The target is a PqqD family protein from Candidatus Gottesmanbacteria.

Target sequence: MGWAHHISRGKVMKKITVNKGFVSRKLGKKTMIFDGEKSLLITLNETASEIFKRLLKGEGKEEITLFLKSEYGLNNDTAKRDVDDFLKVLAKENIISIGNKADHG

Starting nanobody, numbered sequentially along the chain: QVQLVESGGGSVQAGGSLRLSCAASGNISNIFSMGWFRQAPGKEREGVAALRLSGGSTYYADSVKGRFTVSLDNAKNTVYLQMNSLKPEDTALYYCAALVLLGERRLNFEIFRIYWGQGTQVTVSA

The two are predicted to dock like this:
Amino acid sequence: MGWAHHISRGKVMKKITVNKGFVSRKLGKKTMIFDGEKSLLITLNETASEIFKRLLKGEGKEEITLFLKSEYGLNNDTAKRDVDDFLKVLAKENIISIGNKADHG
Amino acid sequence: QVQLVESGGGSVQAGGSLRLSCAASGNISNIFSMGWFRQAPGKEREGVAALRLSGGSTYYADSVKGRFTVSLDNAKNTVYLQMNSLKPEDTALYYCAALVLLGERRLNFEIFRIYWGQGTQVTVSA
Repeated sequence: MGWAHHISRGKVMKKITVNKGFVSRKLGKKTMIFDGEKSLLITLNETASEIFKRLLKGEGKEEITLFLKSEYGLNNDTAKRDVDDFLKVLAKENIISIGNKADHG
Repeated sequence: QVQLVESGGGSVQAGGSLRLSCAASGNISNIFSMGWFRQAPGKEREGVAALRLSGGSTYYADSVKGRFTVSLDNAKNTVYLQMNSLKPEDTALYYCAALVLLGERRLNFEIFRIYWGQGTQVTVSA
């Protein structure tokens, strides 16, 4: 509800997985990601917030998928799909870079 | 694409009133929220008031509560900011903003594009 209040906040420096100029803020179990350069706001529920948190800590897709299965009771296909879909969107919007993979496009 | 056109800015003496308008046009079916920001010289841009199009929930900054009212005219796709009891510290460039849902709703996350108007100046003399 207070999206207007949160948009003006500054940036957080990041090493390898979050692009410069992105700011994230945790609100309870949810997360808001702001990209002023692209004028984007991304809101994450509890599950997506946990995926994002673990990405920031350097966990890989397999580790995060296992966590979702164990903590949220998701079957393997659902957990993998949720992680894959979220990563694709974040990479498409250049919020993250998927390391160690050459971009041939 | 969404275009936002502000109007209604101007000069007024303290205690006076102004009404800002922001007309939205273009691909407006997915607008989730519209609102007003302001930026005074040398200060950070700050949110002033916002309205969620579904349900009509409103937000106001503490500094304007009780003095400013945000409202929506659905037929014209226009949001208004009624500003009463204006103070010199309300002097700023006022921007309309719209939060547009990108793509379909997803269970775990939603992505919005923020569209900005060009701004309209409000000047309040002591």

All structures and binding changes here come from computational prediction rather than laboratory measurement.

## Mutant 1

Judge A97D+R106W+F112Y: does predicted binding drop? Yes, sharply. In the starting binder's CDR3 loop, Phe112 makes a backbone hydrogen bond with target Leu41 and rests against Leu41 and Thr43. Binder Arg106 grazes target Val89, and binder Ala97 has no stable contact. The mutant cannot be placed reliably on the target, and no single substitution can be blamed.

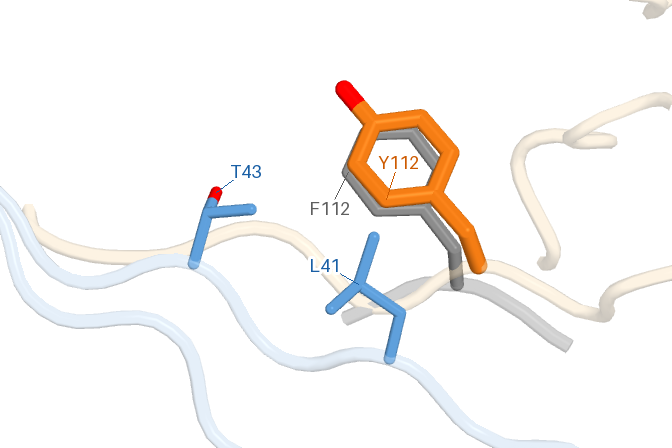
F112Y beside target Leu41 and Thr43, with the old side chain gray, the new one orange and target residues blue. Each close-up shows one of several predicted models, with close polar atoms joined by dashes; the text counts only contacts that most of the models share.

## Mutant 2

What is the predicted binding outcome of R106M+N108D+F109L? A large reduction. Binder Asn108 originally hydrogen-bonds with target Asn45, while binder Phe109 covers target Leu44, Phe86 and Val89. Adding a negative charge and reshaping that hydrophobic contact may both matter, but no dependable bound arrangement emerges to show how.

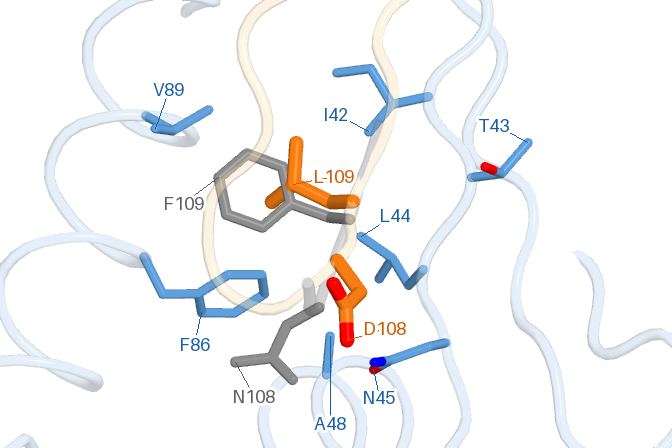
F109L+N108D near target Leu44, Asn45, Phe86 and Val89.

## Mutant 3

Could L99N+L102T+F109W give the binder a tighter hold? No, a looser hold is predicted, with uncertain placement. Binder Leu99 lies against target Leu41, and binder Leu102 brushes target Leu40. Polar replacements may weaken these greasy contacts, while tryptophan may be too bulky at binder position 109.

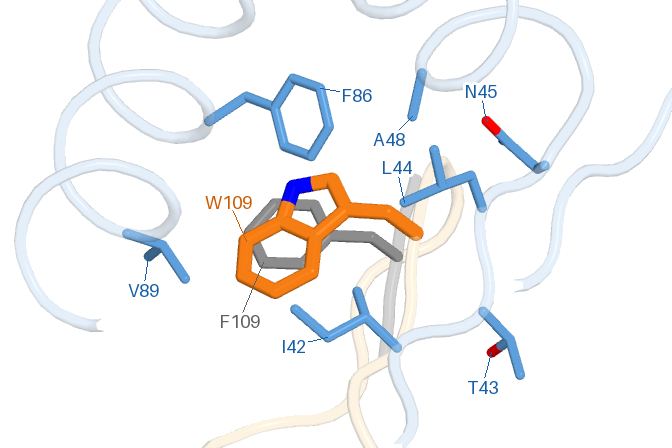
F109W, overlaid on the starting pose, near target Leu44, Phe86 and Val89.

## Mutant 4

Consider G35I+A50V+I111F: does modelled binding fall? Yes, steeply, leaving no reliable pose. Binder Ile111 sits against target Ile42 and Val89, where an aromatic ring might crowd the fit. Binder Gly35 and Ala50 lack stable target contacts, but enlarging them could disturb the nanobody's own packing.

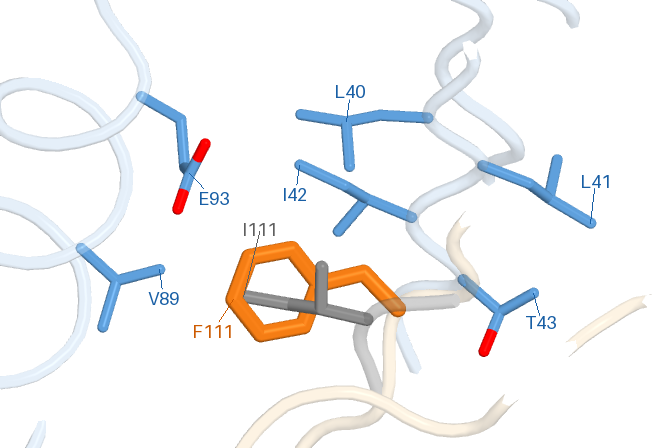
I111F, overlaid on the starting pose, near target Ile42, Val89 and Glu93.

## Mutant 5

What does Y59V do to predicted binding? It brings no meaningful shift. Neither tyrosine nor valine at this binder CDR2 position touches the target consistently, so the ring appears dispensable for the interface.

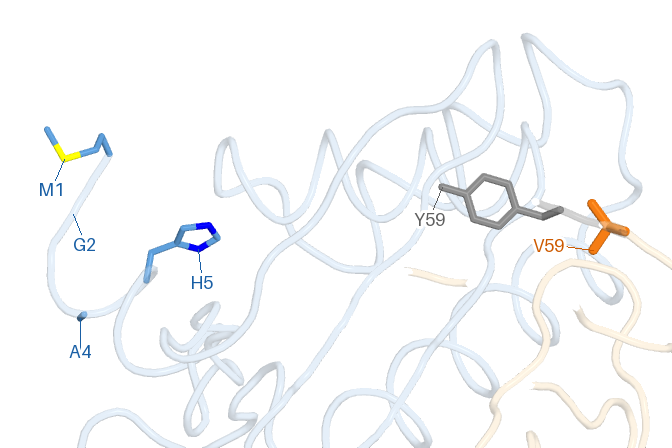
Y59V with target Met1, Gly2, Ala4 and His5.

## Mutant 6

Could R106S tighten the binder's grip? No, the predicted grip stays similar. Binder Arg106 only skims target Val89, and serine makes no lasting contact, suggesting that arginine contributes little in this pose.

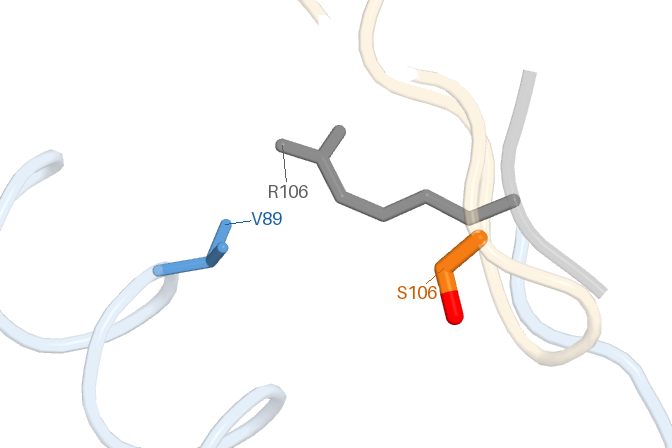
R106S beside target Val89.

## Mutant 7

Judge S57I: does computed binding drop? No, it holds steady. Binder Ser57 in CDR2 has no stable target contact, and isoleucine gains none. The extra hydrophobic surface apparently finds nothing to cover.

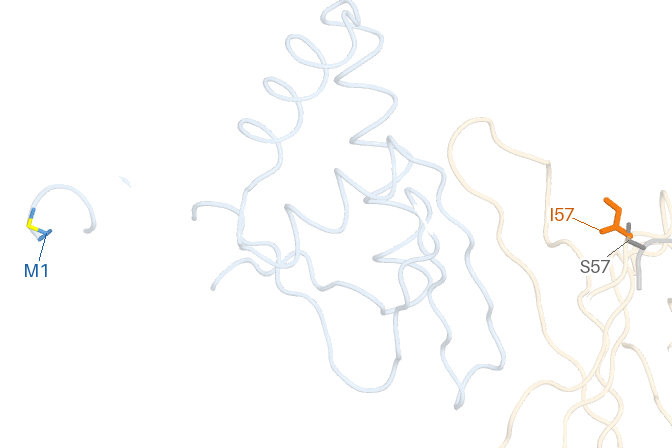
S57I with target Met1.

## Mutant 8

What binding outcome is expected from S57E? No meaningful change. Glutamate also finds no steady partner on the target. With polar, hydrophobic and charged side chains faring alike, binder position 57 seems permissive.

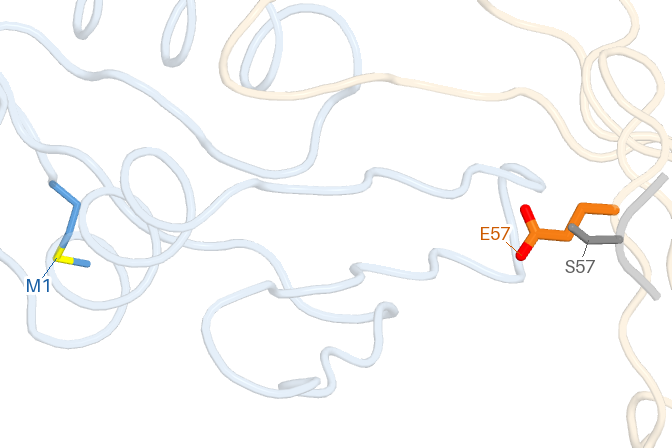
S57E with target Met1.

## Mutant 9

Could L99G+F109A+R113E strengthen the hold? No, the predicted hold is far looser, with no trustworthy placement. The binder gives up the side chains covering target Leu41 from position 99 and Leu44, Phe86 and Val89 from position 109. It also reverses the charge of its Arg113, which hydrogen-bonds to the backbone of target Lys38. Any of these losses could contribute.

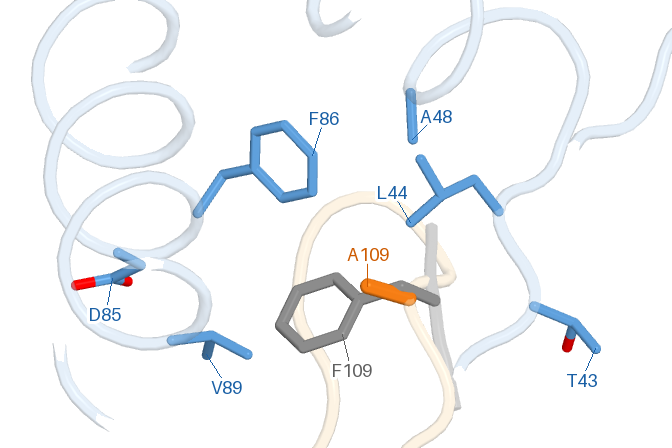
F109A near target Leu44, Phe86 and Val89.

## Mutant 10

Assess S33L+A97I+R113M: does predicted binding decline? No, it stays about level. Binder Met113 trades the hydrogen bond to target Lys38 for packing against Ser39 and Leu40, and binder Ile114 also reaches target Leu40. These gains may offset the loss. Binder positions 33 and 97 remain without stable contacts.

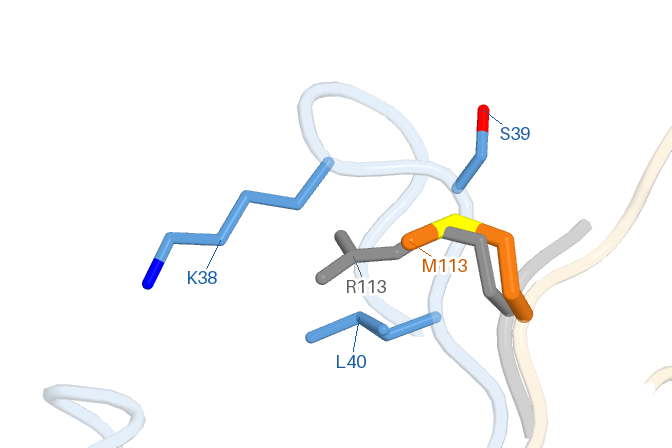
R113M beside target Lys38, Ser39 and Leu40.

## Mutant 11

What is the modelled effect of M34G on binding? No appreciable shift. This binder CDR1 position has no persistent target contact before or after. Elsewhere, binder Ile114 picks up target Leu40, without evident benefit.

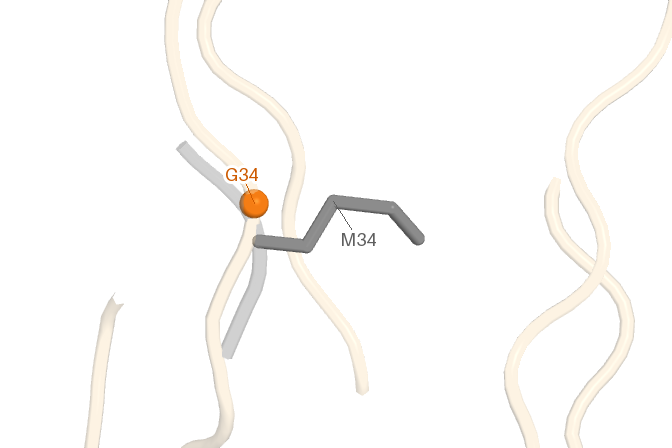
M34G, with no target residue close enough to draw.

## Mutant 12

Could N108S give a firmer hold? No, a looser one is predicted. Binder Ser108 keeps the backbone pairing with target Asn45 but loses asparagine's additional hydrogen bond and packing there. The pose shifts, and binder Arg113 gains a salt bridge with target Glu93. In this loop, that gain apparently does not cover the loss.

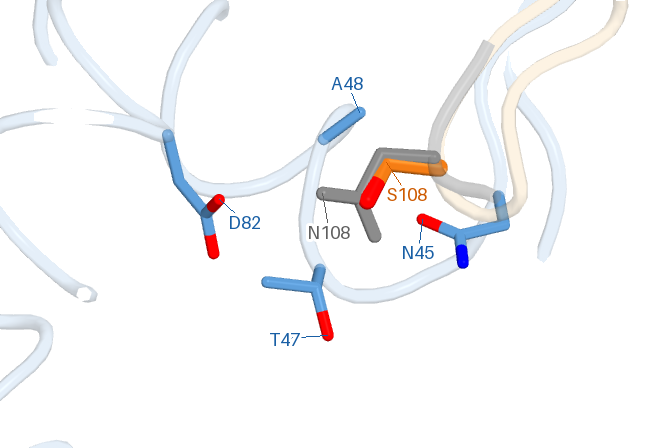
N108S near target Asn45, Thr47, Ala48 and Asp82.

## Mutant 13

Judge L107I+F109V+I114F: does predicted binding drop? No, it climbs, and this mutant replaces the starting design as the current lead. Binder Phe114 keeps the backbone bond with target Ser39 and extends its packing from Ser39 and Leu41 to Phe34 and Leu40. Binder Val109 still meets target Leu44 and Phe86 but releases Val89, while binder Ile107 loses the backbone hydrogen bond to target Asn45. The ring's broader hydrophobic coverage is a plausible cause, though it is not tested alone.

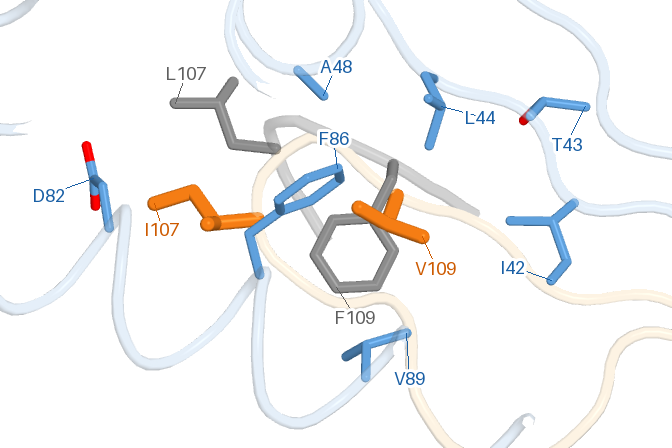
F109V+L107I near target Leu44, Asp82, Phe86 and Val89.

## Mutant 14

What is the computed binding outcome of E110R+F112I+F114L? A large reduction from the current lead, with no reliable placement. The lead's residues 110, 112 and 114 pair backbone to backbone with target Thr43, Leu41 and Ser39, respectively. Removing the aromatic rings that lie over target Leu41 may undermine this pairing, although the charge reversal could also contribute.

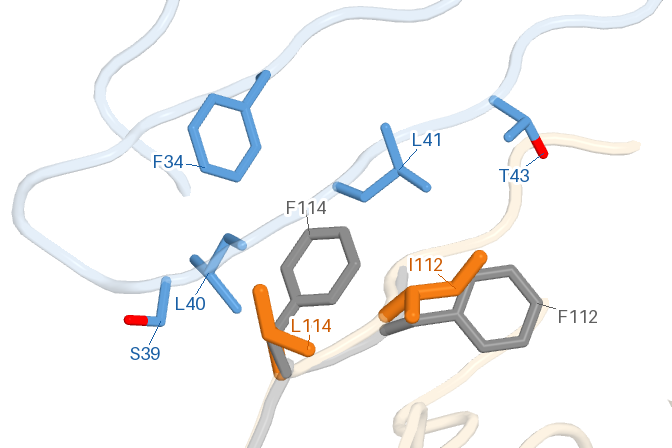
F114L+F112I beside target Phe34, Ser39, Leu41 and Thr43.

## Mutant 15

Could L102I+V109F+E110Q secure a tighter grip? No, the modelled grip is much looser and the pose uncertain. These binder positions originally meet target Leu40, the Leu44 and Phe86 patch, and the Thr43 backbone, respectively. Since Phe109 is accommodated in the starting binder, the contacts alone do not explain the decline.

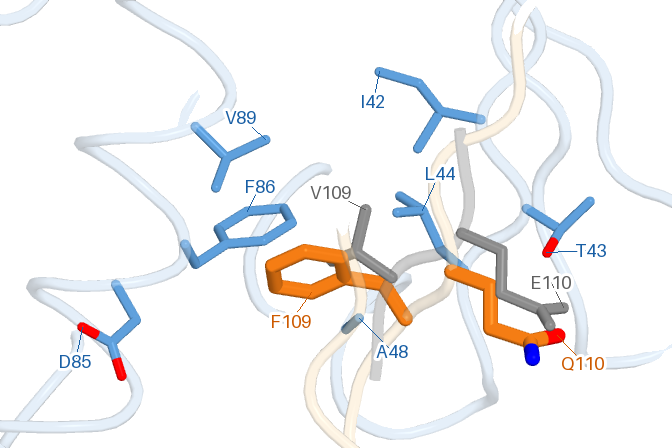
V109F+E110Q near target Thr43, Leu44 and Phe86.

## Mutant 16

Consider I28T+E110R+I111V: does predicted binding fall? Yes, it falls. Binder Arg110 preserves the backbone bond with target Thr43, binder Val111 loses target Val89, and binder position 28 has no steady contact either way.

Nearby, binder Arg106 leaves target Val89 for a salt bridge with Asp82, and binder Arg105 and Ile107 reach target Val89 and Phe86, respectively. Binder Asn108 loses a hydrogen bond to target Asn45. These mixed changes point to no clear cause.

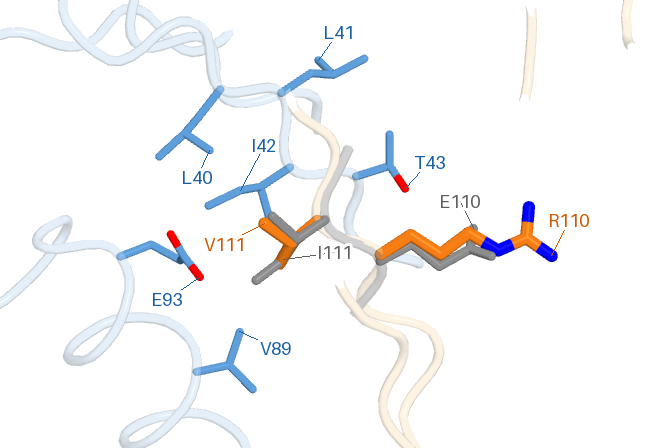
I111V+E110R near target Ile42, Thr43, Val89 and Glu93.

## Mutant 17

What is the predicted binding outcome of I111V alone? An improvement, making this the current lead. Binder Val111 retains target Ile42 and Glu93 while giving up Val89, which binder Val109 now touches. The shorter side chain may let the loop settle more comfortably. The previous mutant's decline therefore seems to depend on I28T, E110R or their combination with valine.

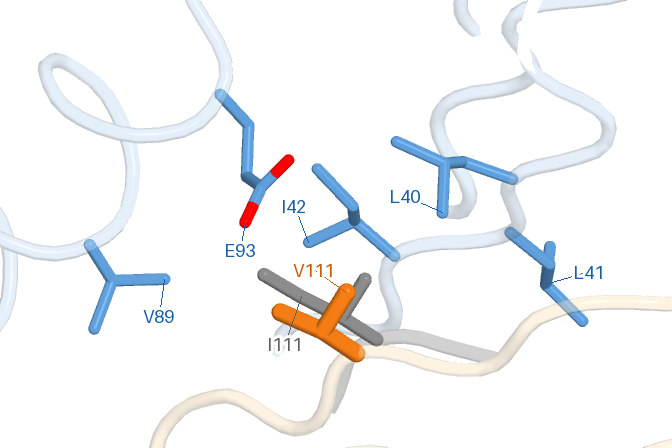
I111V near target Ile42, Val89 and Glu93, with the earlier binder overlaid on the mutant's pose.

## Mutant 18

Could R105L+N108G+E110R give the binder a tighter hold? Yes, a tighter hold is predicted, and this becomes the current lead. Where binder Arg105 has no stable contact, leucine nestles against target Asp85, Phe86 and Val89. Binder Gly108 keeps only the backbone bond with target Asn45, and binder Arg110 retains its own with target Thr43.

The pose shifts: binder Arg106 forms a salt bridge with target Asp82, and binder Ile107 meets target Asp82 and Phe86. Binder Arg106 and Val109 release target Val89, and binder Val111 leaves target Glu93. Glycine's flexibility may help leucine reach the target helix, offsetting the lost asparagine contacts, but the substitutions' separate effects are unknown.

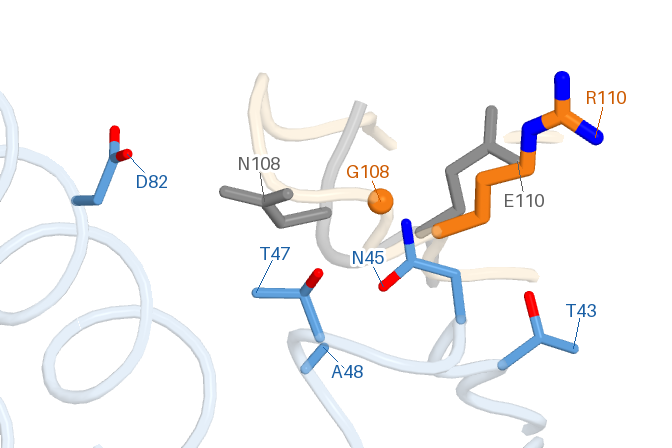
N108G+E110R near target Thr43, Asn45 and Asp82.

## What the predictions favor

The best design overall is mutant 18, carrying R105L+L107I+N108G+F109V+E110R+I111V+I114F. Its predicted binding is far better than the starting nanobody's, with moderate confidence in the modelled interface.

Final sequence: QVQLVESGGGSVQAGGSLRLSCAASGNISNIFSMGWFRQAPGKEREGVAALRLSGGSTYYADSVKGRFTVSLDNAKNTVYLQMNSLKPEDTALYYCAALVLLGELRIGVRVFRFYWGQGTQVTVSA

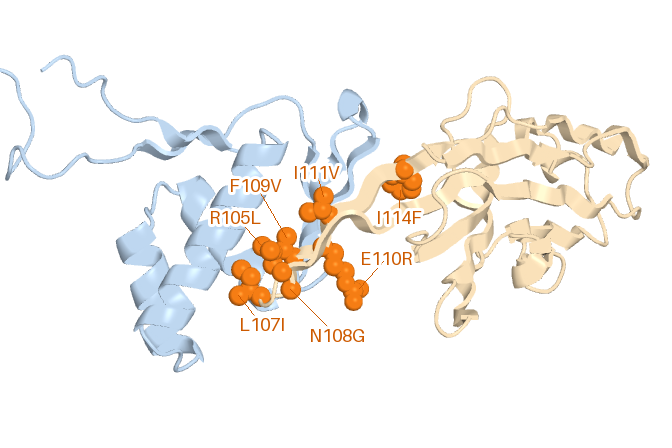
The final complex, with the target pale blue, the binder pale orange and side chains that differ from the start as orange spheres.

The predictions favor a CDR3 that runs alongside a target strand, with binder positions 108, 110, 112 and 114 pairing with the backbone of target Asn45, Thr43, Leu41 and Ser39. Hydrophobic side chains cover this pairing: binder Leu99, Phe112 and Phe114 gather around target Leu41, and Phe114 also reaches target Phe34.

Compact valines at binder positions 109 and 111 suit the surface formed by target Ile42, Leu44 and Phe86. Against the target helix, the favored binder places aliphatic Leu105 and Ile107, with positively charged Arg106 facing target Asp82. Binder Gly108 and Arg110 are supported only together with Leu105.

The predictions argue against serine at binder position 108 on its own. They also disfavor combinations that shrink binder Leu99, replace Phe112, enlarge position 111, or put alanine or tryptophan at 109, though individual blame is uncertain. The substitutions tested at binder positions 34, 57 and 59 offer no predicted gain, which leaves the fit of CDR3 against the target's strand and helix as the priority.